# A nanobody against a halobacterial DUF7344 protein

Our target was a DUF7344 domain-containing protein from Halobacteria, possibly just one domain of it: MGFDDITEALGGRARRQVLVELLDHNPVDQPEAVTKDNAQEDEVRELQLTHTHLPKLDDMGYIVWDRDHRTIVKGPNWEEIEPVVRLLSDNRDQIPKDTF

The starting binder was this nanobody: EVQLVESGGGQVETGGSLRLSCQASGSLSIYDNYAWFRQRPGKEREFVATIYIKDGGTTYGSSVKGRFTISRDNAKSTVYLQMNSLKPEDTAVYYCYAFKRGGKSWGQGTQVTVSS

Modelled complex:
Amino acid sequence: MGFDDITEALGGRARRQVLVELLDHNPVDQPEAVTKDNAQEDEVRELQLTHTHLPKLDDMGYIVWDRDHRTIVKGPNWEEIEPVVRLLSDNRDQIPKDTF
Amino acid sequence: EVQLVESGGGQVETGGSLRLSCQASGSLSIYDNYAWFRQRPGKEREFVATIYIKDGGTTYGSSVKGRFTISRDNAKSTVYLQMNSLKPEDTAVYYCYAFKRGGKSWGQGTQVTVSS
Repeated sequence: MGFDDITEALGGRARRQVLVELLDHNPVDQPEAVTKDNAQEDEVRELQLTHTHLPKLDDMGYIVWDRDHRTIVKGPNWEEIEPVVRLLSDNRDQIPKDTF
Repeated sequence: EVQLVESGGGQVETGGSLRLSCQASGSLSIYDNYAWFRQRPGKEREFVATIYIKDGGTTYGSSVKGRFTISRDNAKSTVYLQMNSLKPEDTAVYYCYAFKRGGKSWGQGTQVTVSS
């Protein structure tokens, strides 16, 4: 895996949010699919997570996604992307506020 | 898709050692890397170790670094996990995992029980 794969993984905010949580948490739990307050927005977010974002990270080996238990753990290639995610996380004051 | 069969699990006392084996149904070089994961009672699967086939590079989870060693024998199509200085918290089902982009395979797991 090379830097182009890392940048592809980091090209979506939802994916960056998953990856930054994994720096300090293992496992990371998927959010509840629907809440009382924002059911339509939550449904769109859930579709994007389950249909696009989590499958992409899982296919790259950066995470292992357990769809049935709704959990996300560090994958076999995690060590390739971790330094970049940590660099971004450690420098939040120097990058756009919506990075994570 | 490769089939993976783990063996070598069992019961051992605290401080003991075990060696797990993962036999692949085909050449190890078909995949980019092999890994061990474990699932402790009541917990989710967690990463233990990986070995990259091309260059032999390894990475370990923090809880096992210095105590566990992943290795391979290409001729036997086998990946190993040497587990030393075992603790009760190492009690888990250990899974072998093969990864390449666009493909992955899990073994069925082998139980390791570390008694006090």

Let's begin with the site, numbering each chain sequentially rather than by an antibody scheme. The target offered an acidic cluster of Asp5, Glu8, Asp58 and Asp59, a more nonpolar patch around Val64 and Pro76, and a polar edge at Asn77, Glu79 and Glu80. The binder's CDR3 faced the cluster, CDR3 and framework aromatics covered the patch, and CDR1 and CDR2 met the edge.

All the structures and binding outcomes here are computed predictions, and none came from an assay. In each round, substitutions were made in the parent, meaning the best binder so far.

## The Pro76 patch and the acidic cluster

Round one was Tyr97Phe, which conferred diminished predicted binding relative to the parent. Tyr97, in CDR3, had rested against the target's Pro76, and the variant could not be placed with confidence. Only a hydroxyl was removed, so that group apparently mattered, though the contacts don't show why.

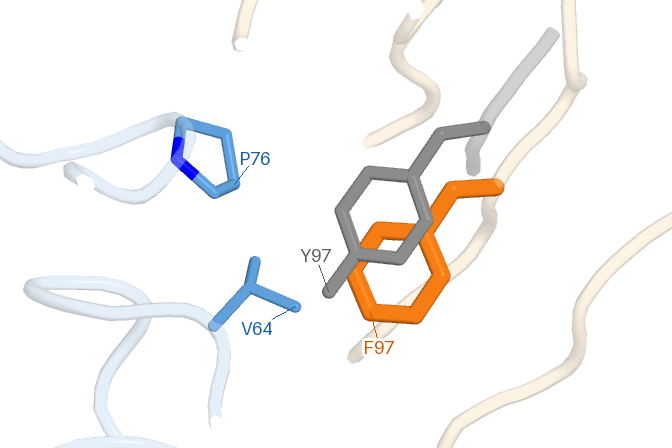
Tyr97Phe near Val64 and Pro76, with the old side chain gray, the new one orange and target residues blue. These views use one predicted model apiece and draw its polar contacts as dashes; the text counts only contacts that most of the models share.

With Arg101Ile, also in CDR3, binding was likely to be poorer. The arginine had formed salt bridges with the target's Asp5, Glu8 and Asp59 and leaned on Met60. No reliable pose remained, plausibly because a short, uncharged side chain has nothing to offer carboxylates.

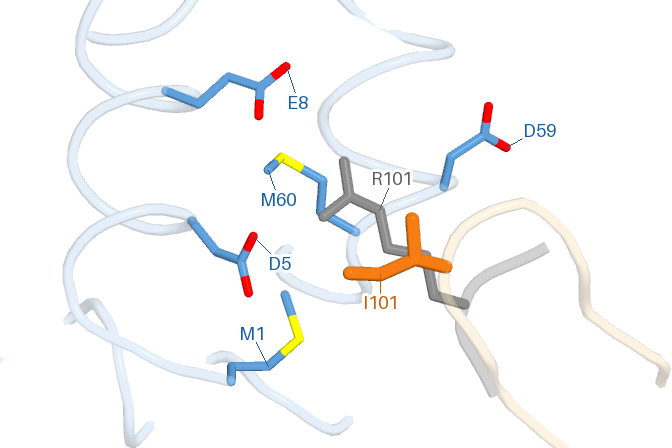
Arg101Ile with the target's Asp5, Glu8, Asp59 and Met60.

## Across the CDR loops

Against the parent, Asn33Leu/Tyr52Arg/Arg101His likely lost on binding. Asn33 in CDR1 and Tyr52 in CDR2 had both hydrogen-bonded to the target's Asn77, and Tyr52 also to the Pro76 backbone. Leucine's side chain cannot hydrogen-bond, and histidine is usually neutral, but with the pose uncertain we cannot single out a cause.

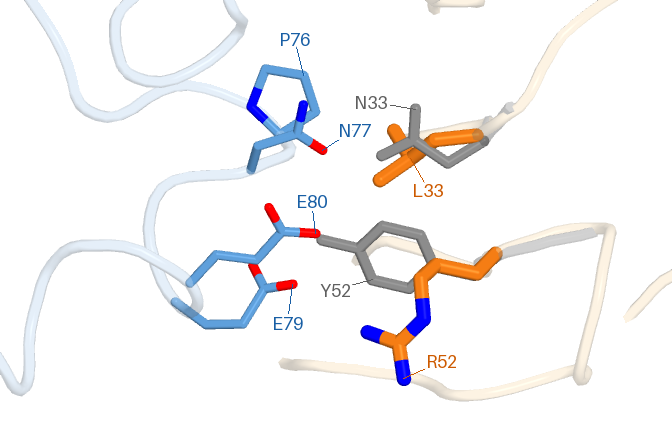
Tyr52Arg and Asn33Leu laid onto the parent's pose, near the target's Pro76 and Asn77.

The Tyr52Ile/Phe99Val/Gly102Arg variant's engagement with the target likely faded. In CDR3, Phe99 had lain across the target's Asp59, Met60, Gly61 and Pro76, while the Gly102 backbone hydrogen-bonded to Asp59. Losing aromatic rings or crowding the loop could each explain why no clear pose emerged.

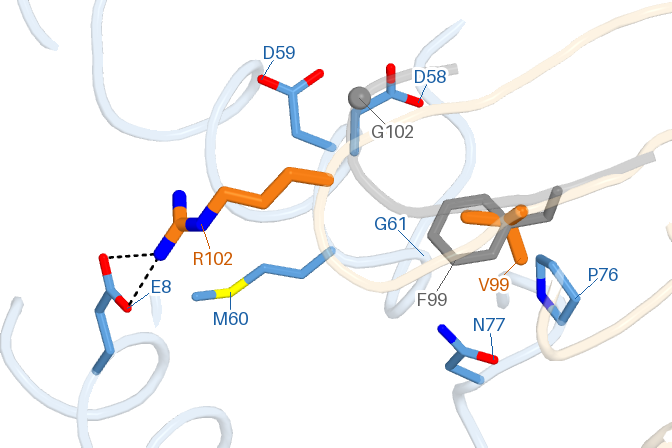
Phe99Val and Gly102Arg with the target's Asp59, Met60, Gly61 and Pro76.

Next, Tyr52Arg/Phe99Pro/Gly102Ala was predicted to engage the target less strongly than the parent did. Its placement was doubtful too. Proline restricts the backbone and alanine has less freedom than glycine, so CDR3 may have struggled to reach the target's Asp59, quite apart from the missing tyrosine.

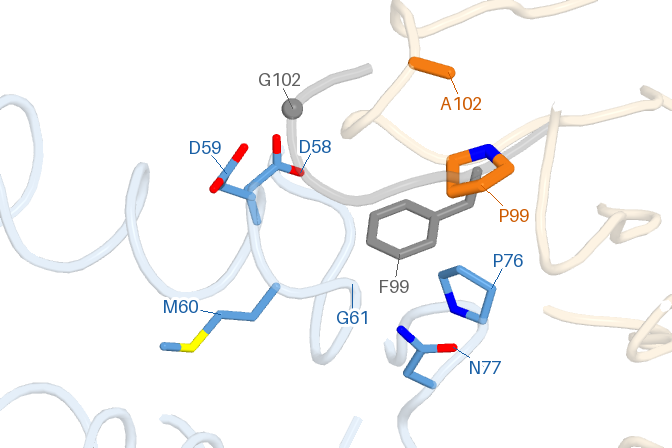
Phe99Pro and Gly102Ala laid onto the parent's pose, beside the target's Asp59 to Gly61.

Judged against the parent, Tyr52Val/Tyr97Trp/Phe99Leu conferred weaker modelled binding. All the replaced residues had touched the target's Pro76, and their successors found no settled arrangement. The new side chains could all make nonpolar contacts, which suggests that greasiness alone was insufficient.

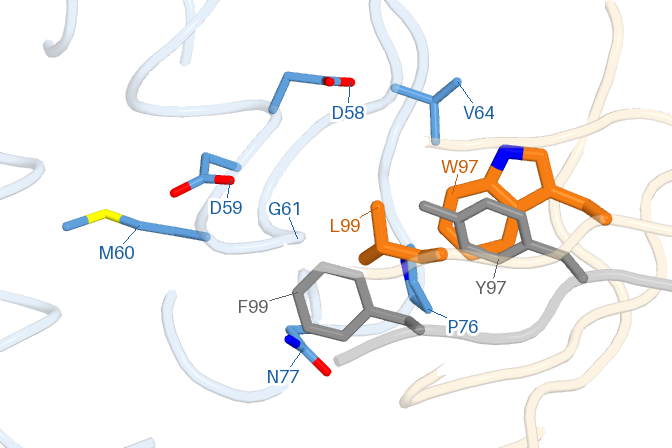
Phe99Leu and Tyr97Trp with the target's Met60, Val64 and Pro76.

When Tyr52Ile/Phe99Asn/Gly102Arg was made, expected binding was poorer. This repeated round four with a small amide replacing the ring over the target's Met60 and Gly61. Polarity at position 99 did not rescue the combination, which again lacked a dependable pose.

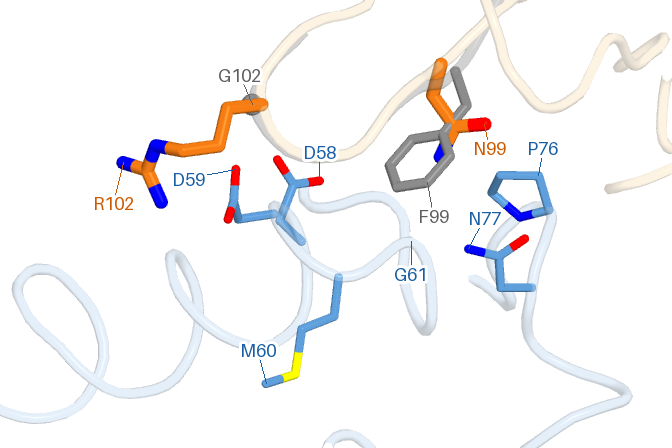
Phe99Asn and Gly102Arg laid onto the parent's pose, near the target's Asp59, Met60 and Gly61.

Tyr52Glu/Phe99Pro/Arg101His likely lost to the parent on binding. It gave up the binder's Phe99 packing and Arg101 charge while bringing a carboxylate toward an already acidic target. Any of these might have unsettled the complex, whose geometry was unresolved.

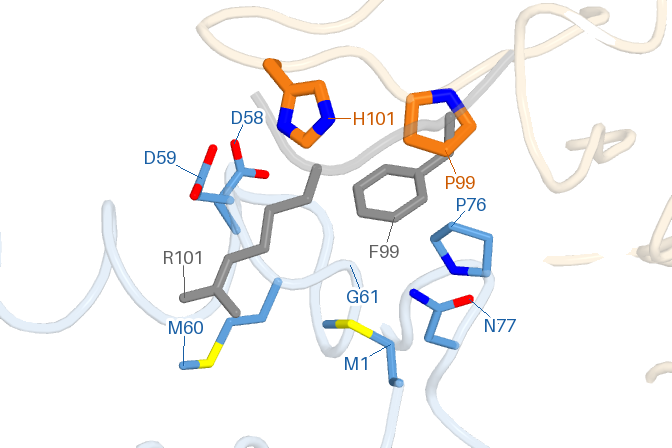
Phe99Pro and Arg101His laid onto the parent's pose, with the target's Asp59, Met60 and Pro76.

With Gly57Arg/Phe99Val/Gly102His, engagement likely weakened. Gly57, in CDR2, had made no lasting contact, whereas Phe99 and Gly102 had both met the target's Asp59. The binder's Tyr52 was intact this time, yet keeping it was not enough to preserve a credible pose.

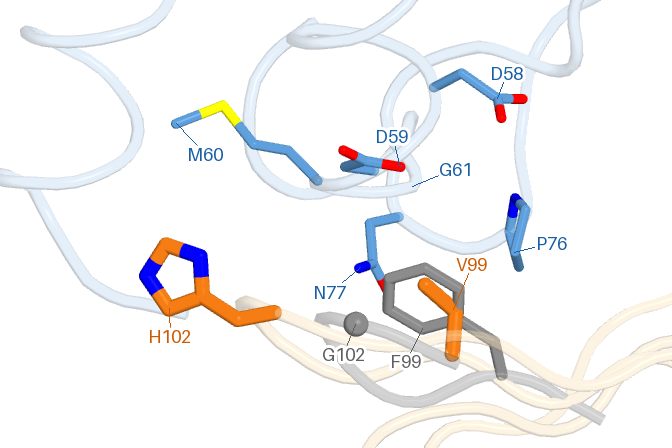
Phe99Val and Gly102His beside the target's Asp59, Met60 and Gly61.

The Tyr97Ile/Arg101Tyr/Gly102Arg variant engaged the target less strongly than the parent in the prediction, and could not be positioned reliably. In effect, the binder's arginine moved one place along CDR3. That might have spoiled its reach to the acidic cluster, although Tyr97 had also been taken from the target's Pro76.

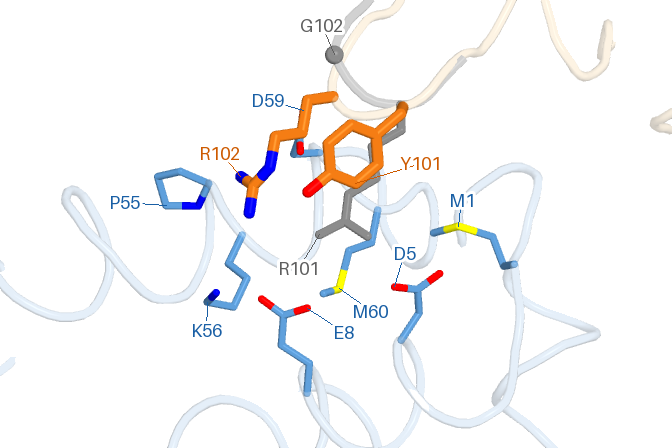
Arg101Tyr and Gly102Arg laid onto the parent's pose, near the target's Asp5, Glu8 and Asp59.

## The margins of the site

Judged against the parent, Thr50Asn conferred greatly improved predicted binding. This CDR2 position only grazed the target's Pro76, both before and after. Elsewhere, the binder's Arg101 gained packing against the target's Asp59. Perhaps the binder settled differently, but these contacts don't explain so large a gain. This variant became the parent.

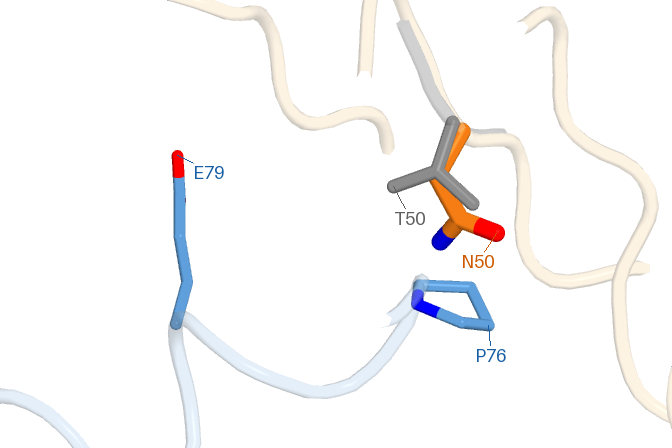
Thr50Asn with the target's Pro76 and Glu79.

With Lys100Arg, binding was likely to be comparable. Neither side chain at this CDR3 position held a steady contact, and both carry a positive charge, so the target presumably saw little difference. We kept the parent.

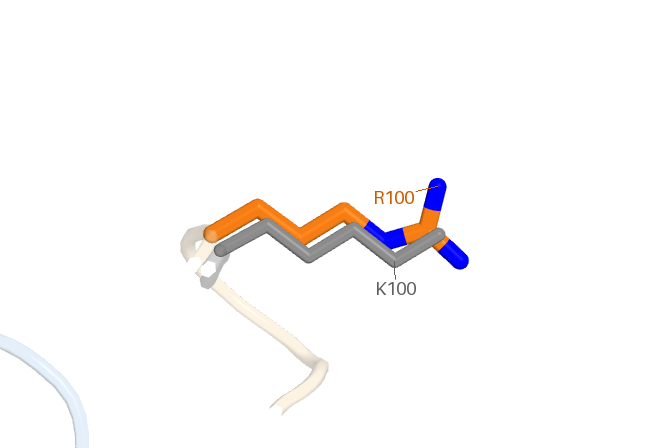
Lys100Arg, with no target residue close enough to be drawn.

Against the parent, Ile30Asn/Asn50Thr/Gly103Ser likely lost on binding. Positions 30 in CDR1 and 103 in CDR3 stayed clear of the target, and the restored threonine merely brushed its Pro76. The result fits a preference for Asn50, though the other substitutions may have contributed.

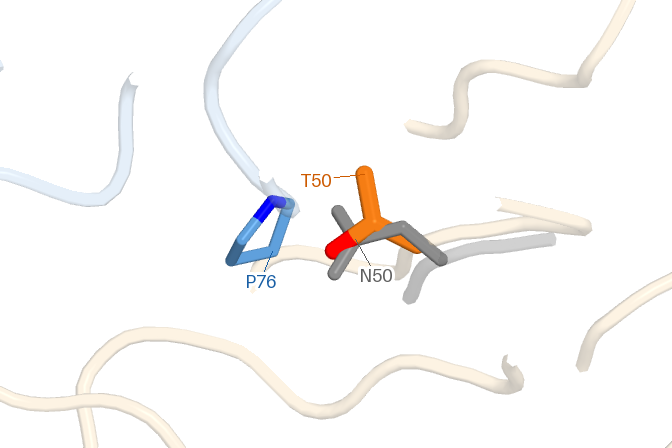
Asn50Thr beside the target's Pro76.

## From Pro76 to Asn77 and Asp59

Tyr97Phe came up again, now alongside Asn50, and engagement likely faded sharply. The parent's ring had sat on the target's Pro76, while the variant had no trustworthy pose. So removing the hydroxyl was costly in both backgrounds. It may support the binder's own structure, but that is an inference.

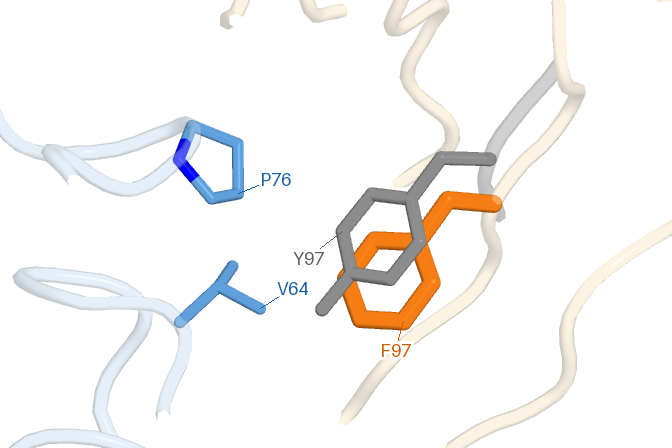
Tyr97Phe with the target's Val64 and Pro76.

The Phe99Asn variant was predicted to engage the target far less strongly than the parent did. Here we had position 99 in isolation. The ring had covered the target's Asp59 to Gly61 and Pro76, and without it the pose became uncertain. Asparagine probably offered too little surface to fill that space.

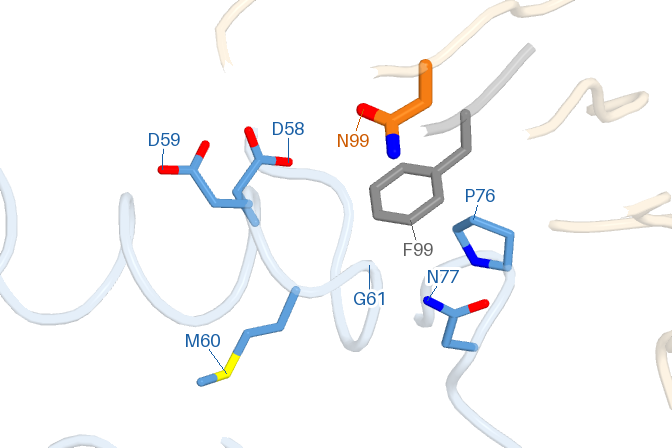
Phe99Asn with the target's Asp59, Met60, Gly61 and Pro76.

Relative to the parent, Asn33Gly/Thr59Arg/Arg101Lys conferred greatly diminished modelled binding. The binder's Asn33 had bonded to the target's Asn77, and its CDR2 residue Thr59 had touched Glu79. In this parent, Arg101 paired with the target's Asp5 and lay against Asp59 and Met60. Lysine kept the charge but no convincing pose survived, and the blame cannot be divided.

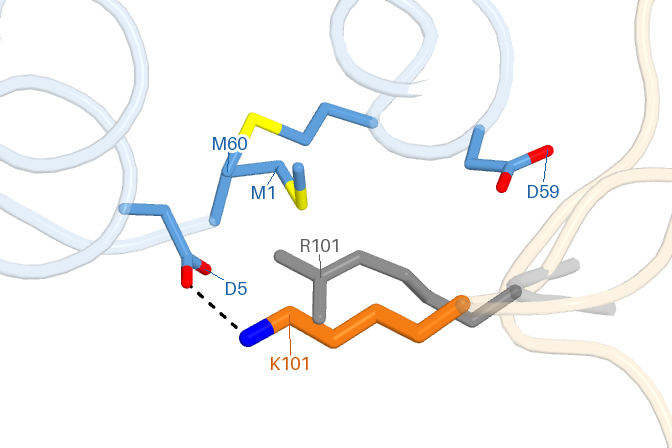
Arg101Lys with the target's Met1, Asp5, Asp59 and Met60.

When Asn33Leu/Tyr52Val/Gly102Ile was made, expected binding was much poorer. The parent had hydrogen-bonded through Asn33 to the target's Asn77, through Tyr52 to Asn77 and Glu80, and through the Gly102 backbone to Asp59. Hydrocarbon side chains seem ill suited to such polar partners, and the variant's placement was unclear.

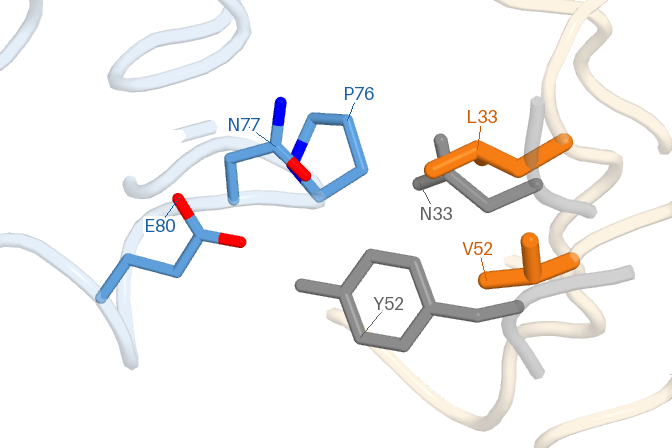
Tyr52Val and Asn33Leu near the target's Pro76, Asn77 and Glu80.

## CDR3 along the Asp59 to Gly61 stretch

Against the parent, Asp55Asn/Phe99His/Lys100Arg likely won on binding by a wide margin. Where Phe99 had only packed, His99 hydrogen-bonded to the backbone of the target's Asp59 and Gly61. It still lay on Met60 and Gly61, though no longer on Pro76. Histidine keeps a flat ring while adding polar nitrogens, which may be why it suited a place where asparagine had not.

The binder's Arg100 now skimmed the target's Asp59. Position 55, in CDR2, stayed out of contact, but shed a negative charge, possibly useful against an acidic target. His99 is a tempting explanation, yet it was never tested alone. All three substitutions went into the new parent.

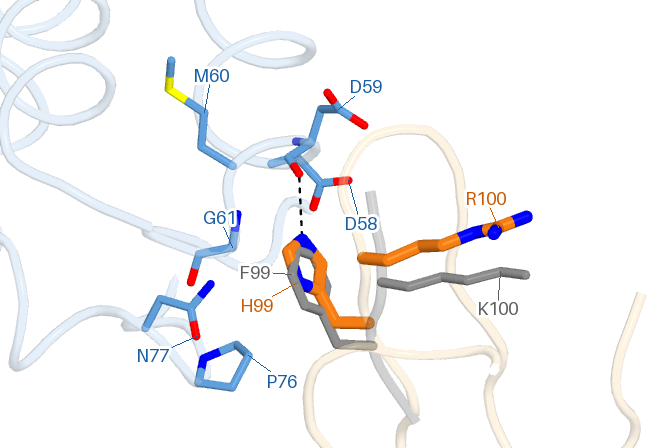
Phe99His and Lys100Arg with the target's Asp59, Met60 and Gly61.

The Gly102Tyr variant's engagement with the target likely faded. Tyrosine packed against the target's Asp59, replacing glycine's backbone hydrogen bond. Meanwhile the binder's Arg101 lost its salt bridge to Asp59 and came near the target's like-charged Lys56. Adding a side chain apparently rearranged the loop, so the parent stayed.

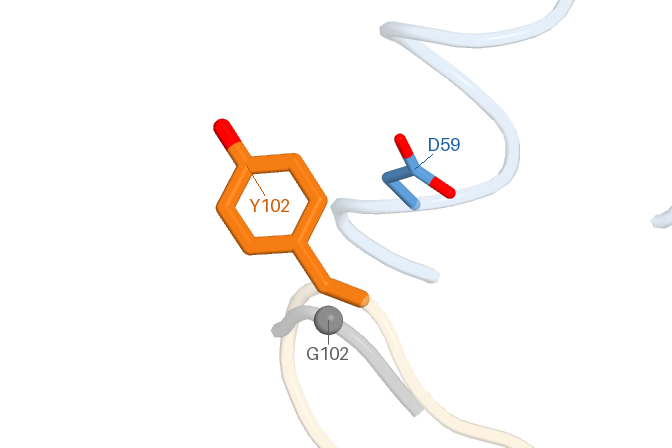
Gly102Tyr beside the target's Asp59.

## What this target wants

The best design overall carried Thr50Asn/Asp55Asn/Phe99His/Lys100Arg. Its predicted binding was far better than the starting nanobody's, and its interface was modelled with confidence.

Here is its sequence: EVQLVESGGGQVETGGSLRLSCQASGSLSIYDNYAWFRQRPGKEREFVANIYIKNGGTTYGSSVKGRFTISRDNAKSTVYLQMNSLKPEDTAVYYCYAHRRGGKSWGQGTQVTVSS

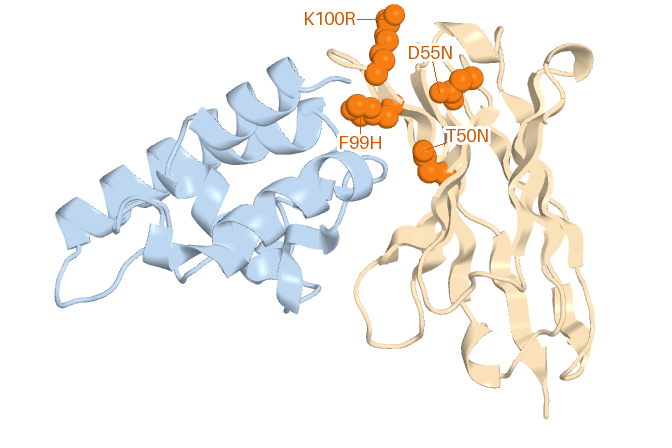
The final complex, with the target pale blue, the binder pale orange and side chains that differ from the start as orange spheres.

So what do the predictions favor? At the acidic cluster, they favor Arg101, bridging to the target's Asp5, Glu8 and Asp59, and Gly102, whose backbone bonded to Asp59. The binder's Lys104 paired with Asp58, though it was never varied. At binder position 99, they favor a flat ring, with the best design using histidine to bond to the target's backbone.

Over the target's Pro76, they favor Tyr97, hydroxyl included, and Asn50, which packed there in the final model. The framework's Phe37, Phe47 and Trp106 completed the cover of that patch, while Glu44 met the target's Pro27 and Thr71, all untested. At the polar edge, the binder's Asn33 and Tyr52 supplied hydrogen bonds and Thr59 added packing, although these were only ever changed in combinations.

The predictions argue against removing the charge at binder position 101, adding bulk at 102, losing the ring at 99 or replacing Tyr97. More tentatively, they also discourage putting hydrocarbon side chains where the target's Asn77 and Glu80 offer hydrogen bonds.